The target is a DNA-binding transcriptional regulator of the MarR family.

Target sequence: MTTDDLPTRTEAVRALEAQFGELINRMRRVLTENAQRVSPGMLPGAYKVFTTVVNRERISQSALAEVLMVDKGQLSRTARELEQLGLIQRESDPDDGRASILSPTALGLERLAAARAPQEHTLMGTLRDWPLDDIHNLTRLLHALSAGALPGAEAAAGTGTPASDDRAPASQSLLDPVAPA

Starting minibinder sequence: SEEREEIEEIIEELEEALEELEFIQFLTKDYDPDDDFINFYKVVTKIYYKAFKQRLEEEKALLQ

Here is the predicted structure of the unmutated complex.
Amino acid sequence: MTTDDLPTRTEAVRALEAQFGELINRMRRVLTENAQRVSPGMLPGAYKVFTTVVNRERISQSALAEVLMVDKGQLSRTARELEQLGLIQRESDPDDGRASILSPTALGLERLAAARAPQEHTLMGTLRDWPLDDIHNLTRLLHALSAGALPGAEAAAGTGTPASDDRAPASQSLLDPVAPA
Amino acid sequence: SEEREEIEEIIEELEEALEELEFIQFLTKDYDPDDDFINFYKVVTKIYYKAFKQRLEEEKALLQ
């Protein structure tokens, strides 16, 4: 059997890059849909603020701004909106009367659970009908790819190792780990 | 020139894509146990960000 139609390495890597882009687009859609399910018109940024308050259970407004690395004024407006929607509540910190502590309300917890209920937004639901061998193979391949950790991210955190080749073809720079690292 | 304008358009598109990827990184920053795609999205996002950042530098070098 001839394989004349098999893609070159460059074409295969470009197809993989396109698929990563599609996965990012899917994540944007899921987060946007979840935000809308919690409250019509809610944007993904407000949804992130809300879910962070839920996950932390109790967090000061200033700590929340620091965790999310957002402008305090912008965070204050978003928190007020979430409070007006009844999704979070605010109380004064008994140890610092000038600080506000944010926590979810019972309504907020109910709305978030309902927003996340559709199974198409879970990994288990997505993989439900996949052959188990395919799930195992994907796990192995993602592990191999992740072990090649992004050189830029390591260099920023570590030493700026010159292992990356600035003249590297696009396919090598996408898949190559910082080799001597 | 037409070639320079094409490069500048590519640079603009890459910068917009990188801003979007930074927003995705913000949305995945804090662990969320009820979003079982989060570690997968972090890996994909890091790979994609690195590729676009590198390509942005290559396109900017063409304007030098």
């Amino acid at each position: 059997m001839t394989t004349d139609d098999l893609p070159t390495r460059t074409e295969a890597v470009r197809a993989l890059e396109a698929q990563f882009g599609e996965l990012i687009n899917r994540m944007r859609r899921v987060l946007t849909e979840n935000a809308q399910r919690v409250s019509p018109g809610m944007l993904p940024g407000a949804y992130k603020v809300f879910t962070t308050v839920v996950n932390r259970e109790r967090i000061s407004q200033s700590a929340l701004a620091e965790v999310l690395m957002v402008d305090k004024g912008q965070l204050s407006r978003t928190a007020r909106e979430l409070e007006q929607l009844g999704l979070i509540q605010r109380e004064s910190d008994p140890d610092d009367g000038r600080a506000s502590i944010l926590s979810p309300t019972a309504l907020g917890l109910e709305r978030l659970a309902a927003a996340r209920a559709p199974q198409e937004h879970t990994l288990m639901g997505t993989l439900r009908d996949w052959p188990l061998d395919d799930i195992h193979n994907l796990t192995r391949l993602l592990h191999a790819l992740s072990a090649g950790a992004l050189p830029g991210a390591e260099a920023a955190a570590g030493t700026g190792t010159p292992a990356s080749d600035d003249r590297a073809p696009a396919s090598q720079s996408l898949l190559d780990p910082v080799a001597p690292a | 020139s037409e070639e320079r304008e094409e490069i500048e358009e590519i640079i603009e598109e890459l910068e917009e894509a990188l801003e979007e990827l930074e927003f995705i990184q913000f949305l995945t920053k804090d662990y969320d146990p009820d979003d079982d795609f989060i570690n997968f999205y972090k890996v994909v996002t890091k790979i994609y960000y690195k590729a676009f950042k590198q390509r942005l530098e290559e396109e900017k070098a063409l304007l030098q």

All structures and effects on binding described here are computed predictions, and none has been measured.

## Variant 1: F26D

F26D replaces an aromatic residue in the binder's first helix with aspartate. The starting design has no reliable placement on the target, so Phe26 has no contacts to assign. The variant ranks worse, and the start remains the running best. Its placement is also uncertain, leaving the drop without a structural explanation.

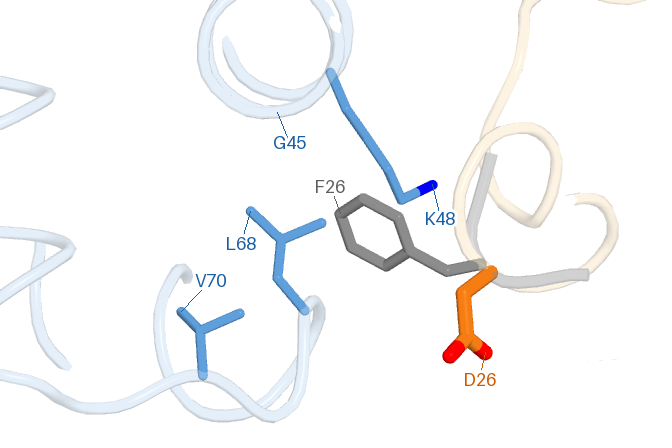
F26D near target Gly45, Lys48, Leu68 and Val70, with the old side chain gray, the new one orange and target residues blue. These views use one predicted model apiece and draw its polar contacts as dashes; some don't hold up in repeat predictions, and the text doesn't count them.

## Variant 2: I24D

I24D puts a negative charge in the first helix in place of binder Ile24, whose contacts are likewise unknown. The variant is a far better predicted binder and becomes the running best. The binder now takes a defined position, with Asp24 forming a salt bridge to target Arg28. Isoleucine cannot offer that charge pairing, which probably helps locate the helix.

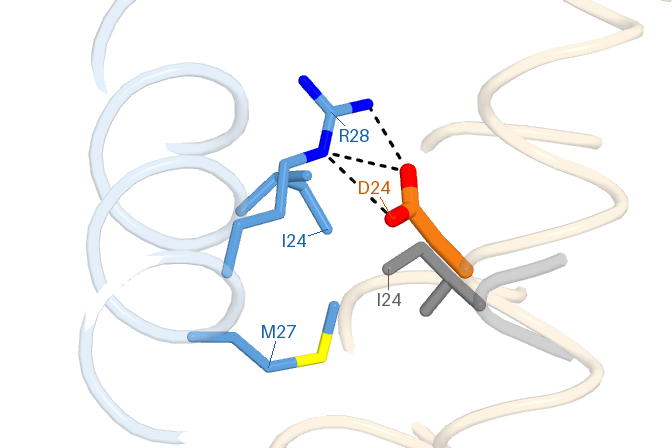
I24D beside target Ile24, Met27 and Arg28.

## Variant 3: P33L

P33L changes a proline in the loop between the binder's helices, where it only grazes target Asn55. This ranks far worse than the running best. Leu33 finds no lasting contact, the binder shifts, and its Tyr31 loses a backbone hydrogen bond to target Asn55. Proline restricts the backbone, so its likely role is to shape the loop for its neighbors.

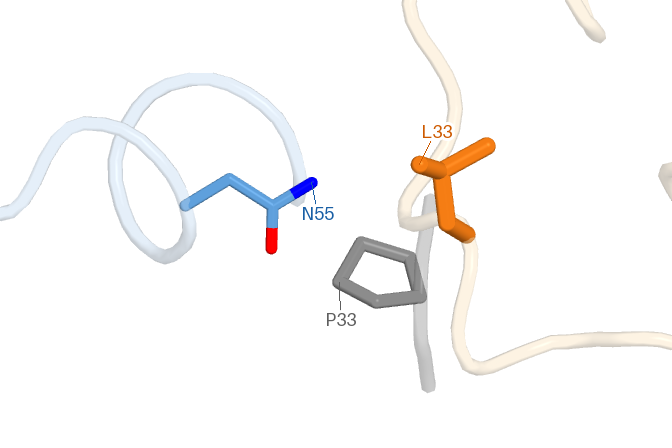
P33L beside target Asn55.

## Variant 4: F23E

F23E places glutamate in the first helix, where Phe23 lightly brushes target Gly45 and Leu174. The result is a far poorer predicted binder, and Phe23 stays. Glu23 has no stable partner. In the shifted complex, binder Phe26 leaves target Lys48 and Val70 for Arg28, Leu31 and Pro44. The old ring may help seat this end of the helix, though its faint contacts do not explain so large a loss.

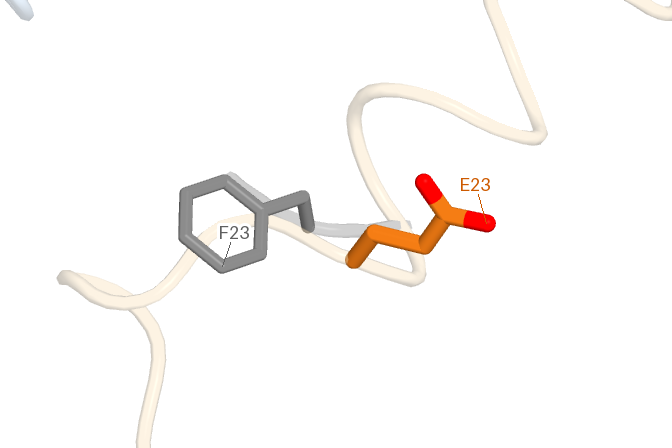
F23E with the old binder laid onto the new pose and no target residue close enough to draw.

## Variant 5: V44F

V44F enlarges a second-helix valine that rests against target Phe20, Leu23 and Ile24. The variant ranks worse and is set aside. Phe44 still meets target Phe20 and Leu23, but exchanges Ile24 for Leu142. Both side chains are hydrophobic, so the difference is probably one of shape, with compact valine fitting this patch better.

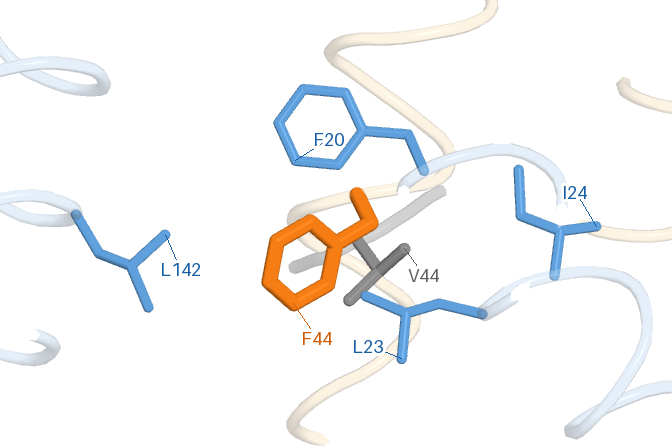
V44F among target Phe20, Leu23, Ile24 and Leu142.

## Variant 6: F23I/L27A

F23I/L27A shrinks two first-helix residues: Phe23, at the edge of target Gly45 and Leu174, and Leu27, which lies against target Leu31 and Pro44. The pair ranks far worse and is dropped. The binder can no longer be placed reliably. Losing leucine's hydrophobic reach is a plausible cause, but its effect cannot be separated from that of F23I.

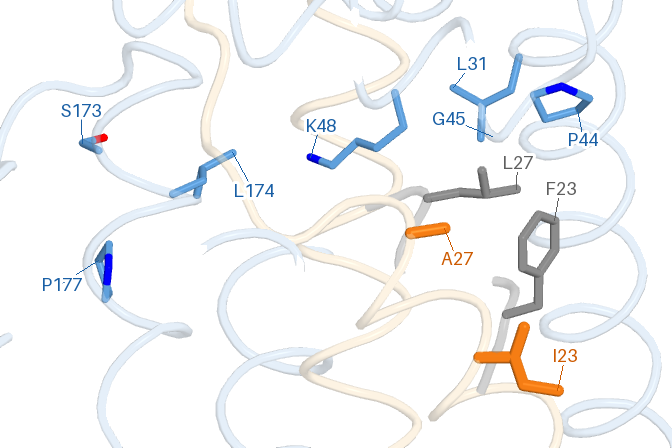
F23I/L27A with target residues including Leu31, Pro44, Gly45 and Leu174.

## Variant 7: D36K

D36K reverses a charge at the start of the second helix, where Asp36 makes only glancing contact with target Thr122, Leu123 and Met124. It is a poorer predicted binder than the running best. Lys36 leans on target Met124, and the binder shifts. Aspartate often stabilizes the beginning of a helix, a benefit that the added contact may fail to replace.

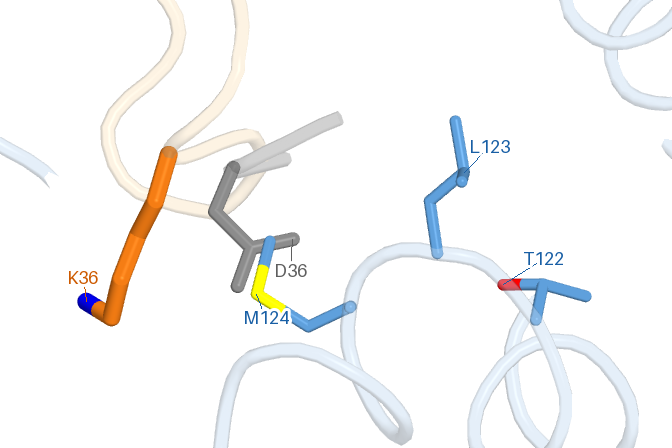
D36K near target Thr122, Leu123 and Met124.

## Variant 8: K29E/D34G

K29E/D34G alters two loop residues. Lys29 lies against target Leu68 and Met69 and hydrogen bonds through its backbone to target Lys48, while Asp34 just reaches target Arg116. The variant ranks worse, so neither change is kept.

Glu29 retains the backbone bond and pairs with target Arg167, but the packing is gone. Gly34 remains marginal, and binder Asp35 loses its salt bridge to target Arg116. The lost packing, a loop loosened by glycine, or both could be responsible.

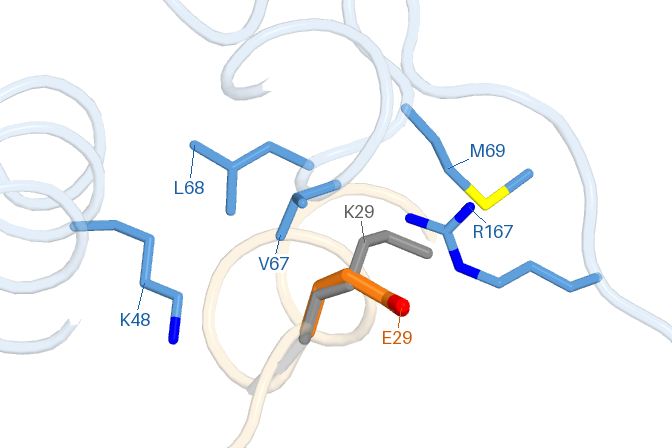
K29E with target Lys48, Val67, Leu68, Met69 and Arg167.

## Variant 9: F40N

F40N swaps a second-helix ring that sits against target Leu123 for a small polar amide. It ranks about the same, and the running best is unchanged. Asn40 still contacts that leucine, while the binder shifts and trades contacts elsewhere. An aromatic ring appears to be dispensable here.

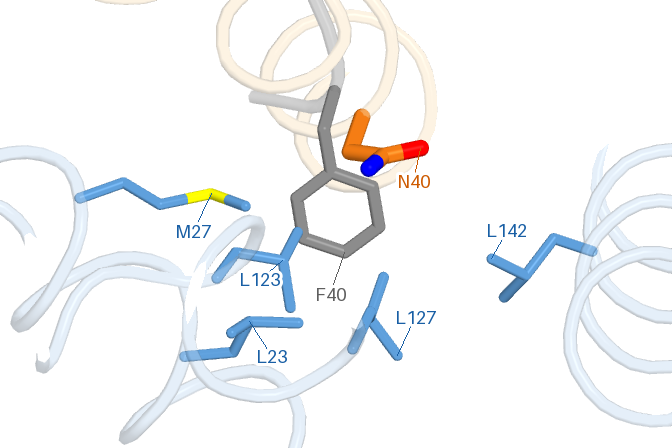
F40N among target Leu23, Met27, Leu123, Leu127 and Leu142.

## Variant 10: K29Y

K29Y puts tyrosine in place of the loop lysine that contacts target Lys48, Leu68 and Met69. This gives a far poorer predicted binder, and Lys29 is retained. The variant has no dependable placement from which to read contacts. Together with K29E/D34G, it suggests that the site prefers lysine's long, flexible chain, or perhaps its charge.

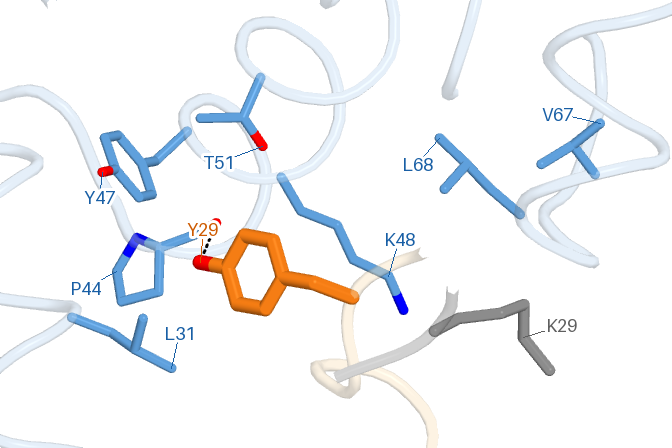
K29Y with target residues including Tyr47, Lys48, Val67 and Leu68.

## Variant 11: Y31S

Y31S trims a loop tyrosine whose backbone hydrogen bonds to target Asn55. The variant ranks better, making I24D/Y31S the running best.

Ser31 only skims target Lys48 and Asn55, but the binder settles differently. Its Lys29 and Tyr48 gain hydrogen bonds to the backbones of target Leu68 and Glu17, respectively, while its Asp32 loses a salt bridge to target Arg116. The benefit is probably indirect, with the smaller residue letting the loop sit more favorably.

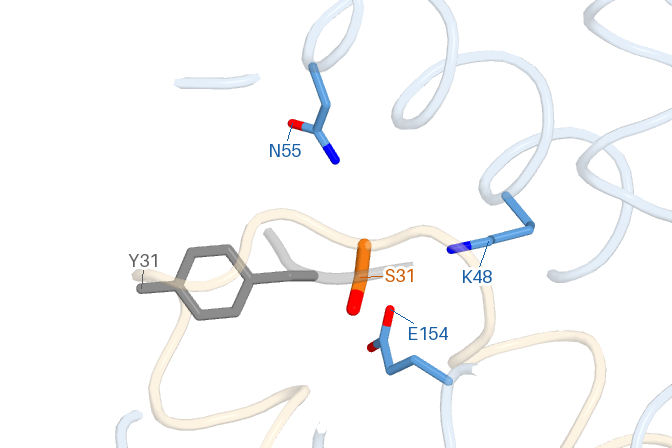
Y31S with target Lys48, Asn55 and Glu154.

## Variant 12: Y41L/I47M

Y41L/I47M changes the second helix, where Tyr41 covers target Met27 and Leu31, and Ile47 meets target Phe20 and Leu145. It ranks far worse than the running best. In the shifted complex, Leu41 keeps only target Met27, and Met47 hardly reaches target Leu145. Hydrophobic character alone seems insufficient without a matching shape, although either change could account for most of the loss.

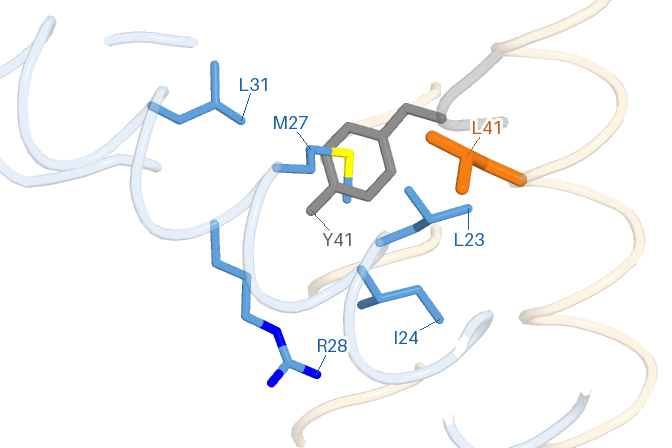
Y41L among target Leu23, Ile24, Met27, Arg28 and Leu31.

## Variant 13: D30L

D30L removes the charge from a loop aspartate that forms a salt bridge with target Arg56 and rests on target Val67. The variant is a far poorer predicted binder and is not carried forward. Leu30 makes only faint contact with target Lys48, Thr52 and Leu68. The binder moves, and its Phe37 and Tyr41 come away from target Leu31. The salt bridge likely anchors the loop and helps position the helix beyond it.

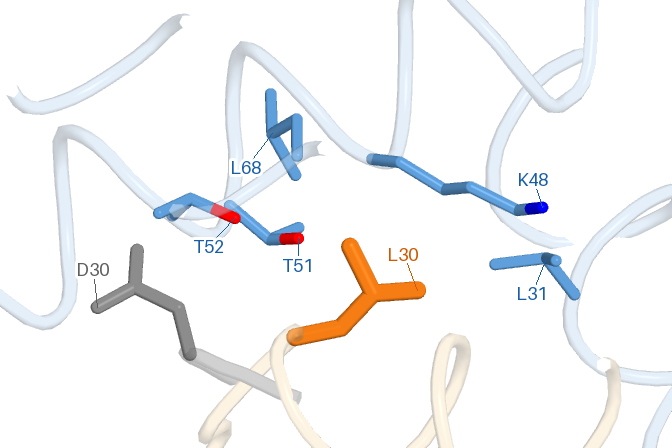
D30L near target Lys48, Thr52 and Leu68, with the old binder laid onto the new pose.

## Variant 14: K42Q/I47V

K42Q/I47V neutralizes Lys42, which has no persistent target contact, and shortens Ile47, which lies against target Phe20 and Leu145. This second-helix pair ranks far worse, and the running best stands.

Val47 keeps both partners, yet the binder shifts and its Phe37 and Tyr41 again lose target Leu31. A shorter side chain might tilt the helix, or Lys42 might matter within the binder itself. The contacts do not settle which.

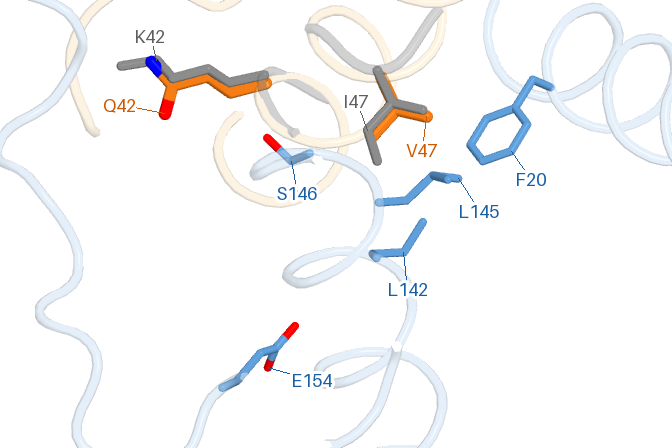
K42Q/I47V with target Phe20, Leu142, Leu145, Ser146 and Glu154.

## Variant 15: L27R

L27R introduces a long, positive side chain in the first helix, where Leu27 nestles against target Leu31 and Pro44. The outcome is a far poorer predicted binder, so Leu27 stays. No reliable binding position remains. Arginine probably suits neither this nonpolar patch nor the nearby target Arg28 and Lys48. A need for a substantial hydrophobic residue here would also fit the F23I/L27A result.

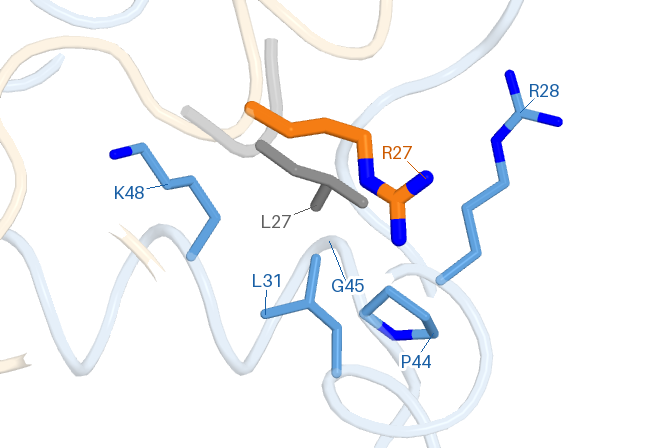
L27R among target Arg28, Leu31, Pro44, Gly45 and Lys48.

## Variant 16: F40M/F52L

F40M/F52L replaces two rings in the second helix. In the running best, Phe40 contacts target Leu23 and Leu123, while Phe52 has no consistent partner. The variant is a better predicted binder, and both changes are kept.

Met40 lies against target Met27 and Leu123, and Leu52 reaches target Glu17. Binder Arg55 now rests on target Arg14 despite their like charges, and binder Tyr48 loses its hydrogen bond to the backbone of target Glu17. The more flexible side chains may let the helix fit better, but neither change can be credited alone.

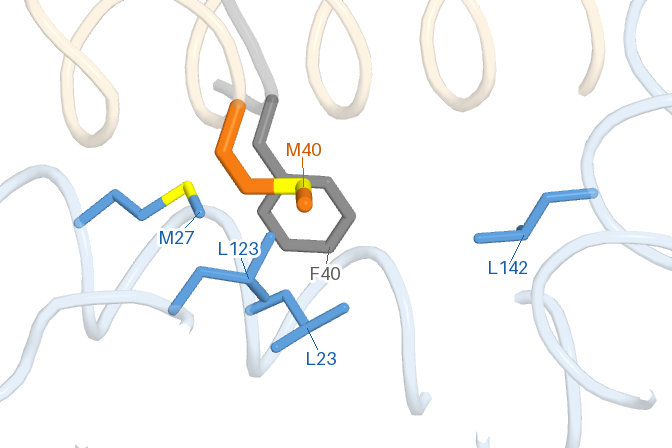
F40M among target Leu23, Met27, Leu123 and Leu142.

## What this target wants from a binder

The best design overall carries I24D/Y31S/F40M/F52L. It ranks far better than the start, and its interface is predicted with confidence.

Final sequence: SEEREEIEEIIEELEEALEELEFDQFLTKDSDPDDDFINMYKVVTKIYYKALKQRLEEEKALLQ

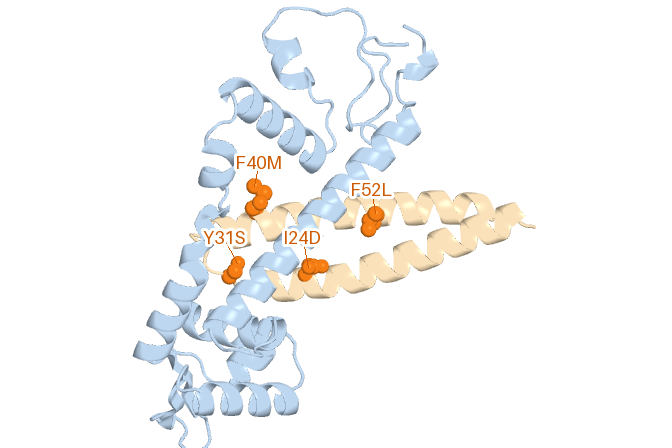
The final complex, with the target pale blue, the binder pale orange and the side chains changed by I24D/Y31S/F40M/F52L as orange spheres.

The predictions favor acidic residues facing the target's arginines. The strongest evidence is for binder Asp24 with target Arg28 and binder Asp30 with target Arg56, each supported by a single change. Binder Glu20 and Asp35 also form salt bridges, with target Arg28 and Arg116 respectively, but no variant changes them.

They also favor closely fitted hydrophobic side chains. On the first helix, that means Phe26 against target Lys48, Leu68 and Val70, and Leu27 against target Leu31 and Pro44. On the second, Phe37, Tyr41, Val44, Ile47 and Tyr48 cover the target surface around Phe20, Ile24, Met27 and Leu145. Binder position 44 does better with a compact residue, while position 40 tolerates varied chemistry. Tyr41 and Ile47 are worth retaining, though the evidence comes only from paired changes.

In the binder's loop, the predictions favor lysine at 29, a small serine at 31 and proline at 33. They argue against the charges tried at binder positions 23, 26 and 27, against aromatic bulk at 29 or 44, and against reversing the charge at 36. Light contact does not make a position free to change: binder Phe23 and Pro33 scarcely meet the target, yet F23E and P33L each rank far worse.